Engineer: Our starting design is an antibody Fv against a DUF739 family protein from Dysosmobacter. How does it sit?

Target: MKIPRYGKLSARLRELGLSQTDLAYALHLSPGAISQRMQGNTAWNIEEMYRTMELCRISPEEMHIYFPDPATQRGRRSA

Starting design: VH: DVQLQESGPGLVKPSQSLSLTCTVTGYSITSALFLNWIRQFPGNKLEWMGYITVSGSTYYNPSLKSRISITRDTSKNQFFLQLNSVTTEDTATYYCAIRDGYIDYWGQGTLVTVSA VL: DIVLTQSPTIMSVSPGEKVTLTCSASSSVSNRDMYWYQQKPGSSPKVWIYSASNLASGVPARFSGSGSGTSYSLTISSMEAEDAASYFCLQHGQYPPTFGGGTKLELK

A model of the two together, with the target as the first chain:
Amino acid sequence: MKIPRYGKLSARLRELGLSQTDLAYALHLSPGAISQRMQGNTAWNIEEMYRTMELCRISPEEMHIYFPDPATQRGRRSA
Amino acid sequence: DVQLQESGPGLVKPSQSLSLTCTVTGYSITSALFLNWIRQFPGNKLEWMGYITVSGSTYYNPSLKSRISITRDTSKNQFFLQLNSVTTEDTATYYCAIRDGYIDYWGQGTLVTVSA
Amino acid sequence: DIVLTQSPTIMSVSPGEKVTLTCSASSSVSNRDMYWYQQKPGSSPKVWIYSASNLASGVPARFSGSGSGTSYSLTISSMEAEDAASYFCLQHGQYPPTFGGGTKLELK
Repeated sequence: MKIPRYGKLSARLRELGLSQTDLAYALHLSPGAISQRMQGNTAWNIEEMYRTMELCRISPEEMHIYFPDPATQRGRRSA
Repeated sequence: DVQLQESGPGLVKPSQSLSLTCTVTGYSITSALFLNWIRQFPGNKLEWMGYITVSGSTYYNPSLKSRISITRDTSKNQFFLQLNSVTTEDTATYYCAIRDGYIDYWGQGTLVTVSA
Repeated sequence: DIVLTQSPTIMSVSPGEKVTLTCSASSSVSNRDMYWYQQKPGSSPKVWIYSASNLASGVPARFSGSGSGTSYSLTISSMEAEDAASYFCLQHGQYPPTFGGGTKLELK
């Protein structure tokens, strides 16, 4: 896939002047751990997602845009 | 208008704790991405000390690690700095600052002198 | 920690001259994470240039910023009296965020 799974989130960080390092330390994670999550190599837990949404001013209704379900990205699972 | 005002003692004795308050008007600190403390030493060198985030998470400069504590009181729209075990090398002008995207809001600064 | 080096510590410049202030990083910094601050005596620092090259609101067009990796600069195309101030670079791409030592720009 040419577009990163978390490309919308990356663009949002850029809009807000936040580095991935800013996000990492705000979540009490290492920069490497955030990089692995952003690459889709490790999972976000629900608490990390909500804290990221607070920092990035993402509403709960927008969560699917910034944290897409991998099953939804590969195709419709339940449709 | 957004305004930040630092307050606290201007003189602190060595080995004691330095405590400062940042009072914010015109901006809700519950909206701030980062609520920061920065200090400027004689000779103009700036040091970022730490922050508290919108979610209440803190991160401190490792140079200050076990000596520093940053807290907030959202009902008073204030956040606080405590620096323990101060020495004369902690003499500086202390600023509170809010980072909100590419926009910074800074207080005017307060000089704290650490002297016997 | 990333050390940001600004030299010289003081620079005296005549009105109308071009000014180039430099900031060297001890290791590579993304240009998105490099900021410049202006500070006048008796005032707090203000963001002057963000993400290496973007002027903050209200900054005169005679200012510009450039750089990447370990080498960054702030340029004033024609020095004016109001530009006399101290200028600091800041990086926040690697924690802790660190400031350069500053350059005091004086009018000759």

Analyst: Every structure and binding effect here is computed, not measured. Numbering is sequential along each chain, heavy (HC) and light (LC).

The Fv surrounds the target's helical D22, which forms a salt bridge with HC R99 and hydrogen bonds with LC H92 and Y95. HC D100 pairs with target R57, while HC L33 and F34 rest against target L55 and L18.

Engineer: What would you expect from R to V at HC position 99?

Analyst: Weaker binding, likely. This CDR-H3 arginine bridges to target D22, which a short, uncharged valine cannot do. The variant has no reliable pose, so that explanation is an inference.

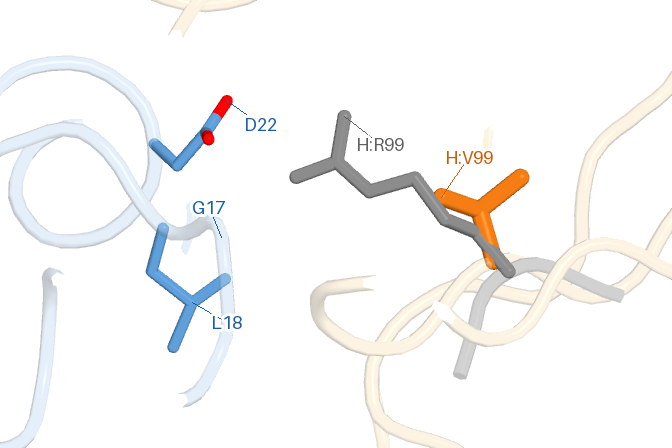
HC R99V overlaid on the earlier pose near target G17, L18 and D22, with the old side chain gray, the new orange and target residues blue. The close-ups each come from a single predicted structure, whose polar contacts are dashed; the discussion ignores those that don't recur across predictions.

Engineer: How does T to S at HC position 58 affect the bound state?

Analyst: It is predicted to be destabilised. This CDR-H2 threonine only grazes target H28, and the serine variant cannot be placed with confidence. The contacts don't explain the loss.

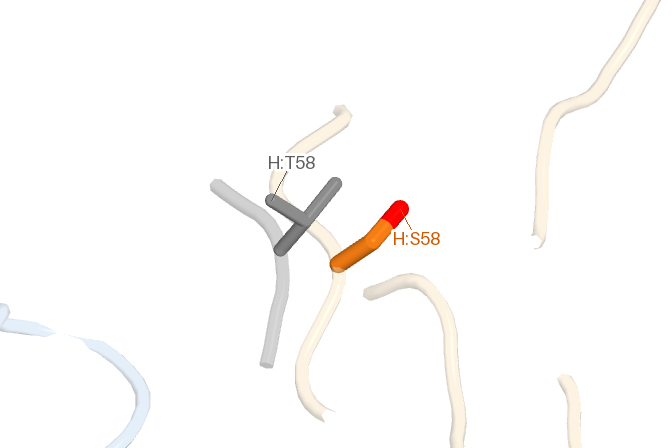
HC T58S, with no target residue close enough to draw.

Engineer: How does Y to N at HC position 102 compare?

Analyst: It is modelled to bind more weakly. The CDR-H3 tyrosine hydrogen-bonds to the target's R14 backbone and lies against L16 and G17. Asparagine probably lacks the reach and surface, though its pose is uncertain.

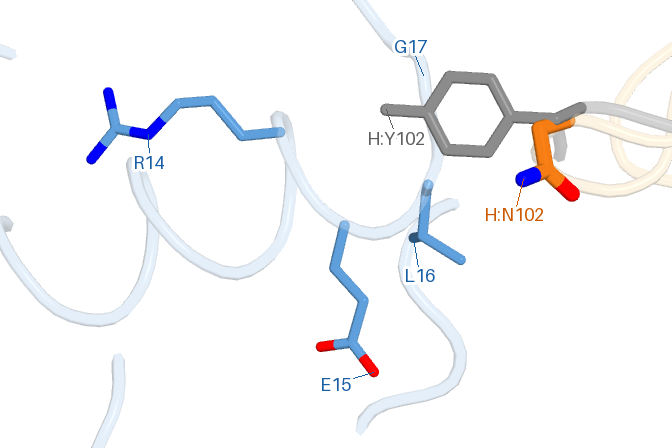
HC Y102N beside target R14, E15, L16 and G17.

Engineer: Do we lose affinity with L to H at HC position 33, Y to N at HC 59 and G to W at LC 93?

Analyst: No, we gain it in the prediction. In CDR-H1, H33 keeps leucine's contact with target L55, adds L18 and hydrogen-bonds to the L55 backbone. HC N59 stays against target Y25 and bonds to its backbone. LC W93 loses glycine's backbone bond to target T21, only brushing T21 and Y25.

Elsewhere, HC T58 bonds to target H28 and LC D33 to S19, while some packing is lost. The added hydrogen bonds may help, but no swap can take sole credit. All three carry forward.

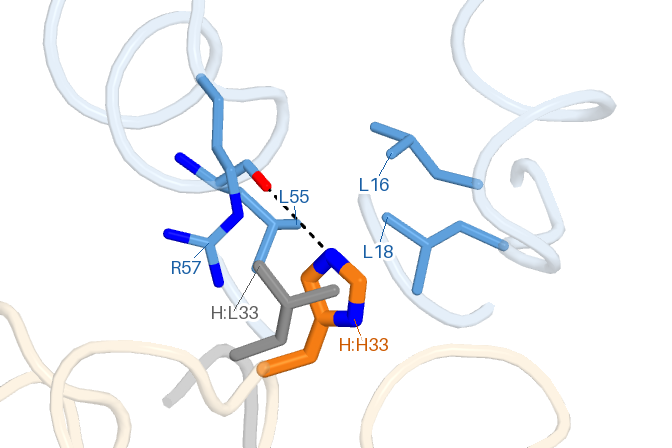
HC L33H among target L16, L18, L55 and R57.

Engineer: How do S to Y at HC position 55, R to Y at HC 99 and G to Y at HC 101 stack up?

Analyst: Far behind the best design so far on predicted binding, with no dependable pose. R99's links to target D22 and the G17 backbone are given up. Bulky rings may also crowd S55's spot near target R51 and E54, or G101's near L16 and G17.

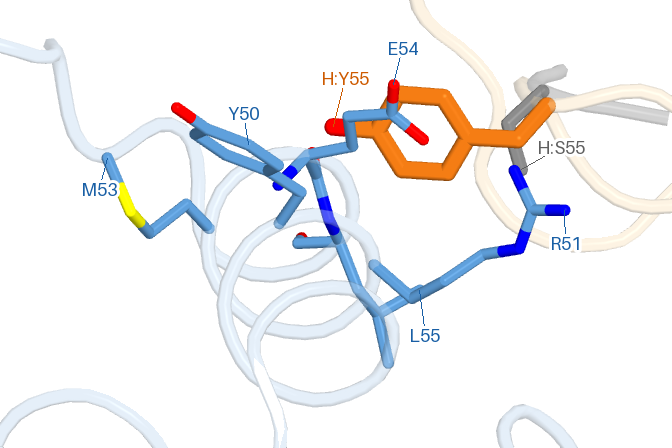
HC S55Y overlaid on the earlier pose near target R51, E54 and L55.

Engineer: Do N to D at HC position 59, G to K at HC 101 and R to F at LC 32 make a better binder?

Analyst: No, a much poorer one is predicted, and its placement is unresolved. Aspartate lacks the amide donor N59 can offer the target's Y25 backbone, and phenylalanine cannot copy R32's bond to the L18 backbone. Lysine also adds bulk to CDR-H3. Blame can't be apportioned.

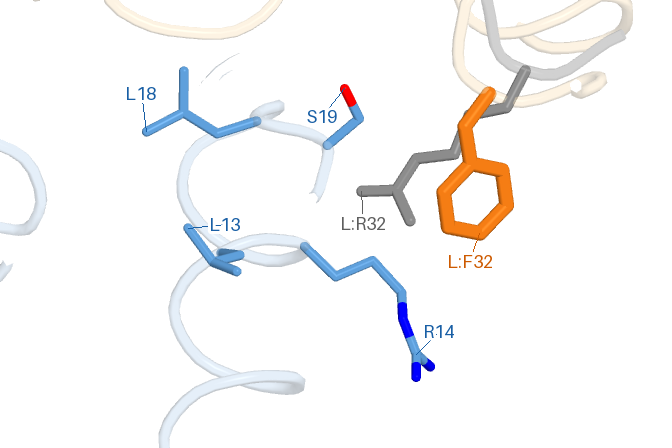
LC R32F near target L13, R14, L18 and S19.

Engineer: What should we expect from S to D at HC position 57?

Analyst: Roughly unchanged binding. Serine's hydrogen bonds to the target's A26 backbone and H28 give way to a salt bridge with R51, apparently an even trade. Serine stays.

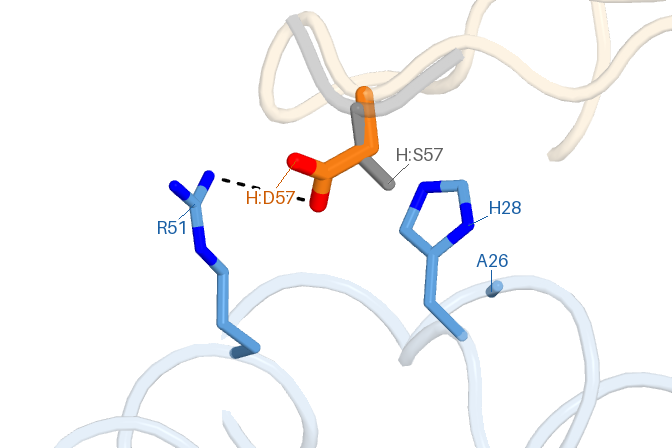
HC S57D with target A26, H28 and R51.

Engineer: What does N for R do at LC position 32?

Analyst: Swapping R to N leaves the modelled bound state about as stable. The CDR-L1 arginine bonds to the target's L18 backbone but sits near the like-charged R14. Asparagine makes no lasting contact, so losing bond and repulsion together may cancel out. Arginine stays.

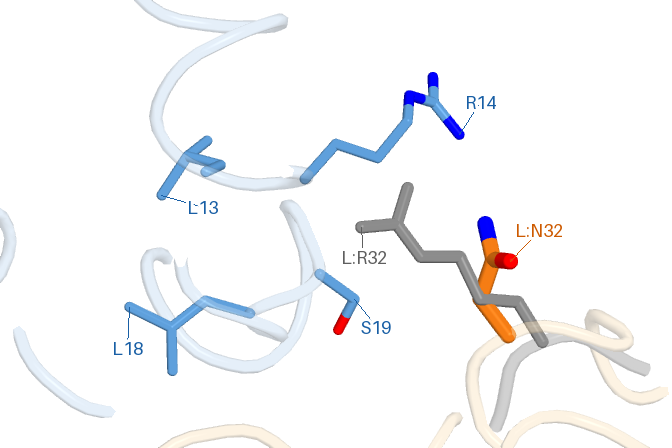
LC R32N near target L13, R14, L18 and S19.

Engineer: Describe the variant with Y to E at HC position 51, R to I at HC 99 and Y to T at HC 102.

Analyst: It is predicted to bind far more weakly, without a trustworthy pose. It removes the side chains that bond to the target's A26 backbone, pair with D22 and cover G17, plausibly too many supports at once.

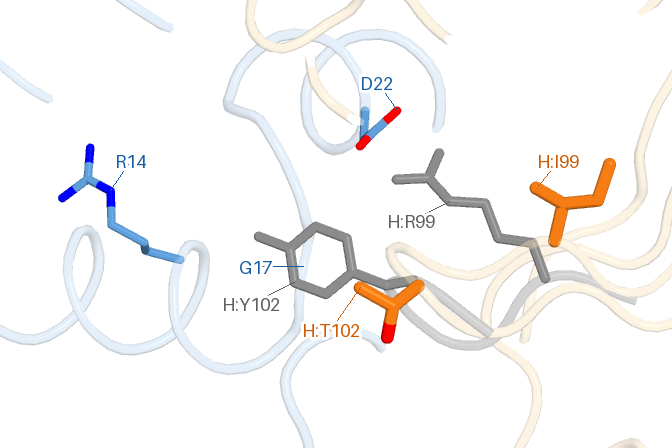
HC R99I and Y102T overlaid on the earlier pose near target R14, G17 and D22.

Engineer: Does H to K at LC position 92 cost affinity?

Analyst: No, computed affinity rises. In CDR-L3, histidine's hydrogen bond to target D22 becomes a salt bridge, and LC D33 gains a bond to T21. Lysine is more dependably positive than histidine, which probably suits that carboxylate. We keep it.

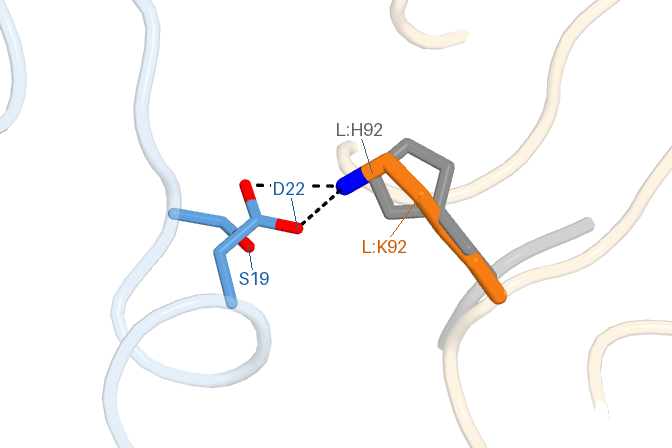
LC H92K with target S19 and D22.

Engineer: Where do F to Y at HC position 34, T to K at HC 53 and G to N at HC 101 leave us?

Analyst: Far behind in the prediction, with no settled pose. F34 lies against target L18 and D22, where an added hydroxyl may not fit. T53 only skims target A26, and G101 skims L16 and G17, so larger replacements might crowd either site.

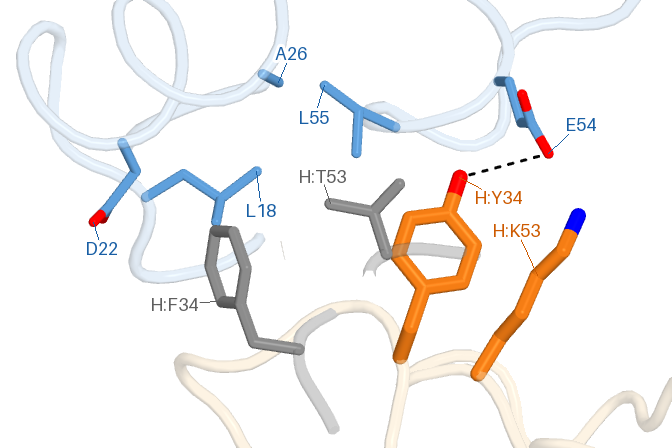
HC F34Y and T53K near target L18, D22, A26, E54 and L55.

Engineer: Is binding better with T to Y at HC position 58, R to N at HC 99 and W to T at LC 93?

Analyst: No, it is expected to be much poorer. Y58 keeps its backbone bond to target H28, but N99 holds neither D22 nor G17. T93 loses tryptophan's contact with target P31, and HC H33 and Y51 let go of L55 and A26. Losing arginine is a likely contributor, given the earlier valine result.

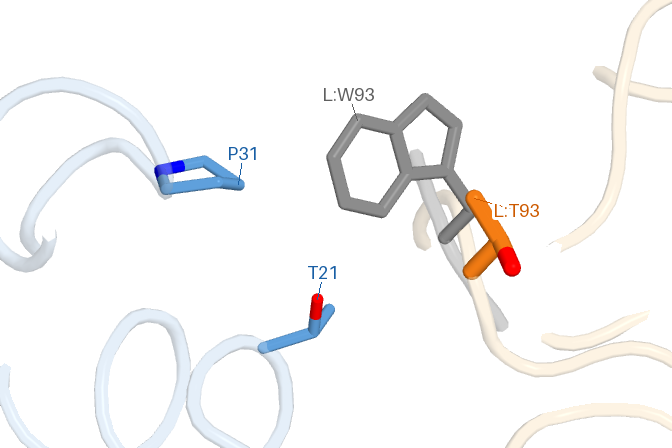
LC W93T near target T21 and P31.

Engineer: How is the bound state affected by L to S at HC position 35, V to I at HC 54 and S to D at HC 57?

Analyst: It is stabilised in the model. Position 35 has no lasting target contact either way. The larger I54 settles against target L55, which valine only grazes. D57 gives up serine's bonds to target A26 and H28 and merely brushes R51, while HC N59 gains contact with H28. Since D57 alone was neutral earlier, better hydrophobic packing is a plausible but unisolated cause. All three carry forward.

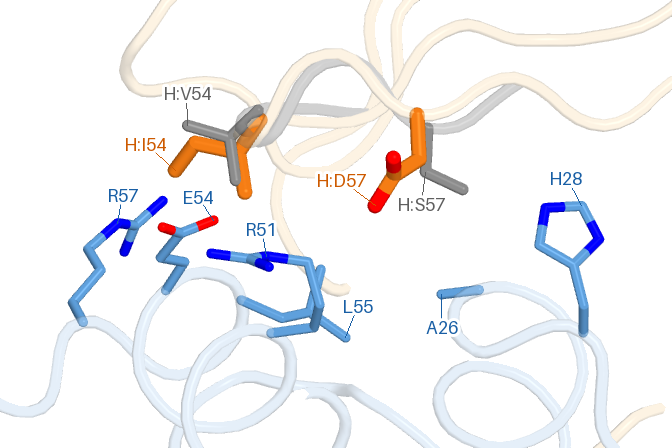
HC V54I and S57D near target A26, H28, R51, E54 and L55.

Engineer: How does the design bind with D to A at HC position 57, D to G at LC 33 and Y to R at LC 95?

Analyst: Far more weakly, by prediction, and no pose is convincing. HC D57 has little contact to lose. LC D33, however, bonds to target S19 and T21, and LC Y95 rests against Y25, so those side chains are likelier to be missed.

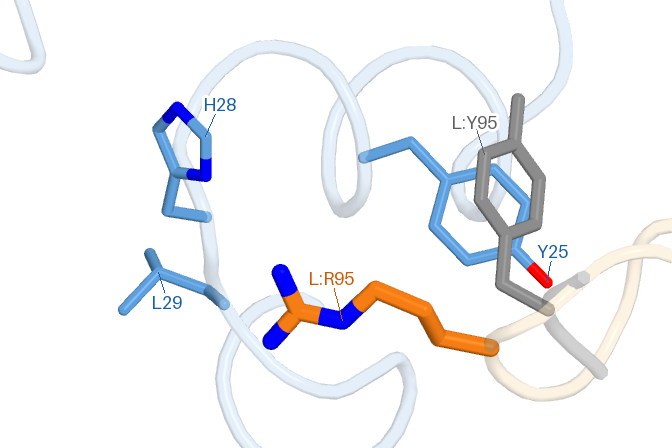
LC Y95R near target Y25, H28 and L29.

Engineer: Do we lose affinity with Y to I at HC position 51, N to G at HC 59 and Y to L at HC 102?

Analyst: Yes, predicted affinity falls sharply. I51 and G59 drop the bonds to the target's A26 and Y25 backbones, although L102 still covers G17. HC F34 also loses target L18. A salt bridge between HC D57 and target R51 appears, but seemingly cannot compensate.

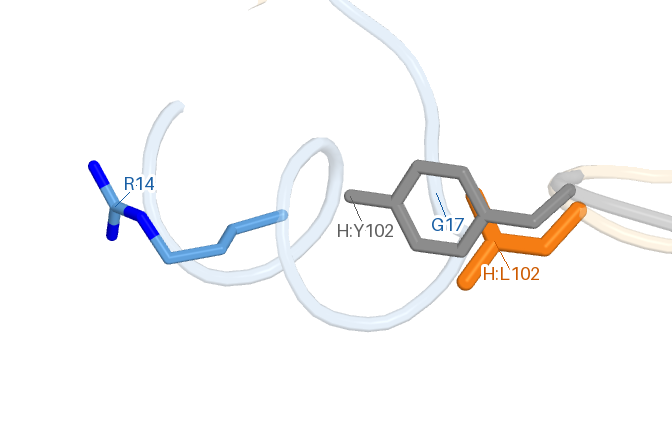
HC Y102L near target R14 and G17.

Engineer: Which design comes out best?

Analyst: The one carrying HC H33, S35, I54, D57 and N59 with LC K92 and W93. It is predicted to bind far better than the start, with moderate confidence in its interface.

Final design: VH: DVQLQESGPGLVKPSQSLSLTCTVTGYSITSAHFSNWIRQFPGNKLEWMGYITISGDTNYNPSLKSRISITRDTSKNQFFLQLNSVTTEDTATYYCAIRDGYIDYWGQGTLVTVSA VL: DIVLTQSPTIMSVSPGEKVTLTCSASSSVSNRDMYWYQQKPGSSPKVWIYSASNLASGVPARFSGSGSGTSYSLTISSMEAEDAASYFCLQKWQYPPTFGGGTKLELK

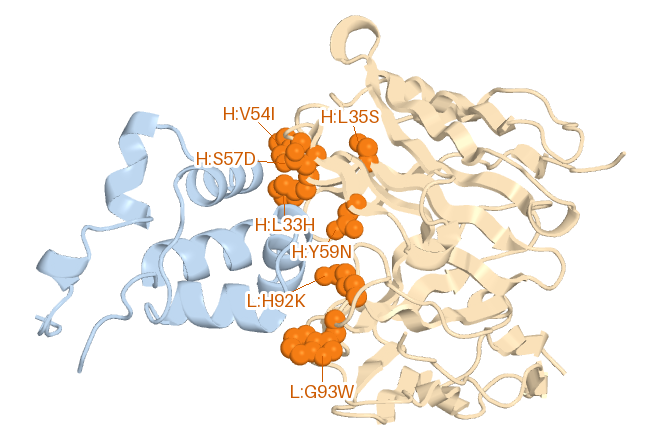
The final complex, target pale blue and binder pale orange, with side chains that differ from the start as orange spheres.

Engineer: So what does this target want?

Analyst: The predictions favor positive side chains at HC 99 and LC 92 around target D22, and an acid at HC 100 facing R57. They favor rings at HC 33 and 34 and a hydrophobic residue at HC 54 over the L18 and L55 patch, plus tyrosines at HC 102 by G17 and LC 95 by Y25. Hydrogen-bonding side chains appear useful at HC 51 and 59, for the target's A26 and Y25 backbones, and at LC 33, for S19 and T21.

HC 57 and LC 32 tolerate the single swaps tried. Avoid replacing HC R99 or shrinking HC Y102 or T58. Be wary of enlarging HC G101 too, though that evidence comes only from combined swaps.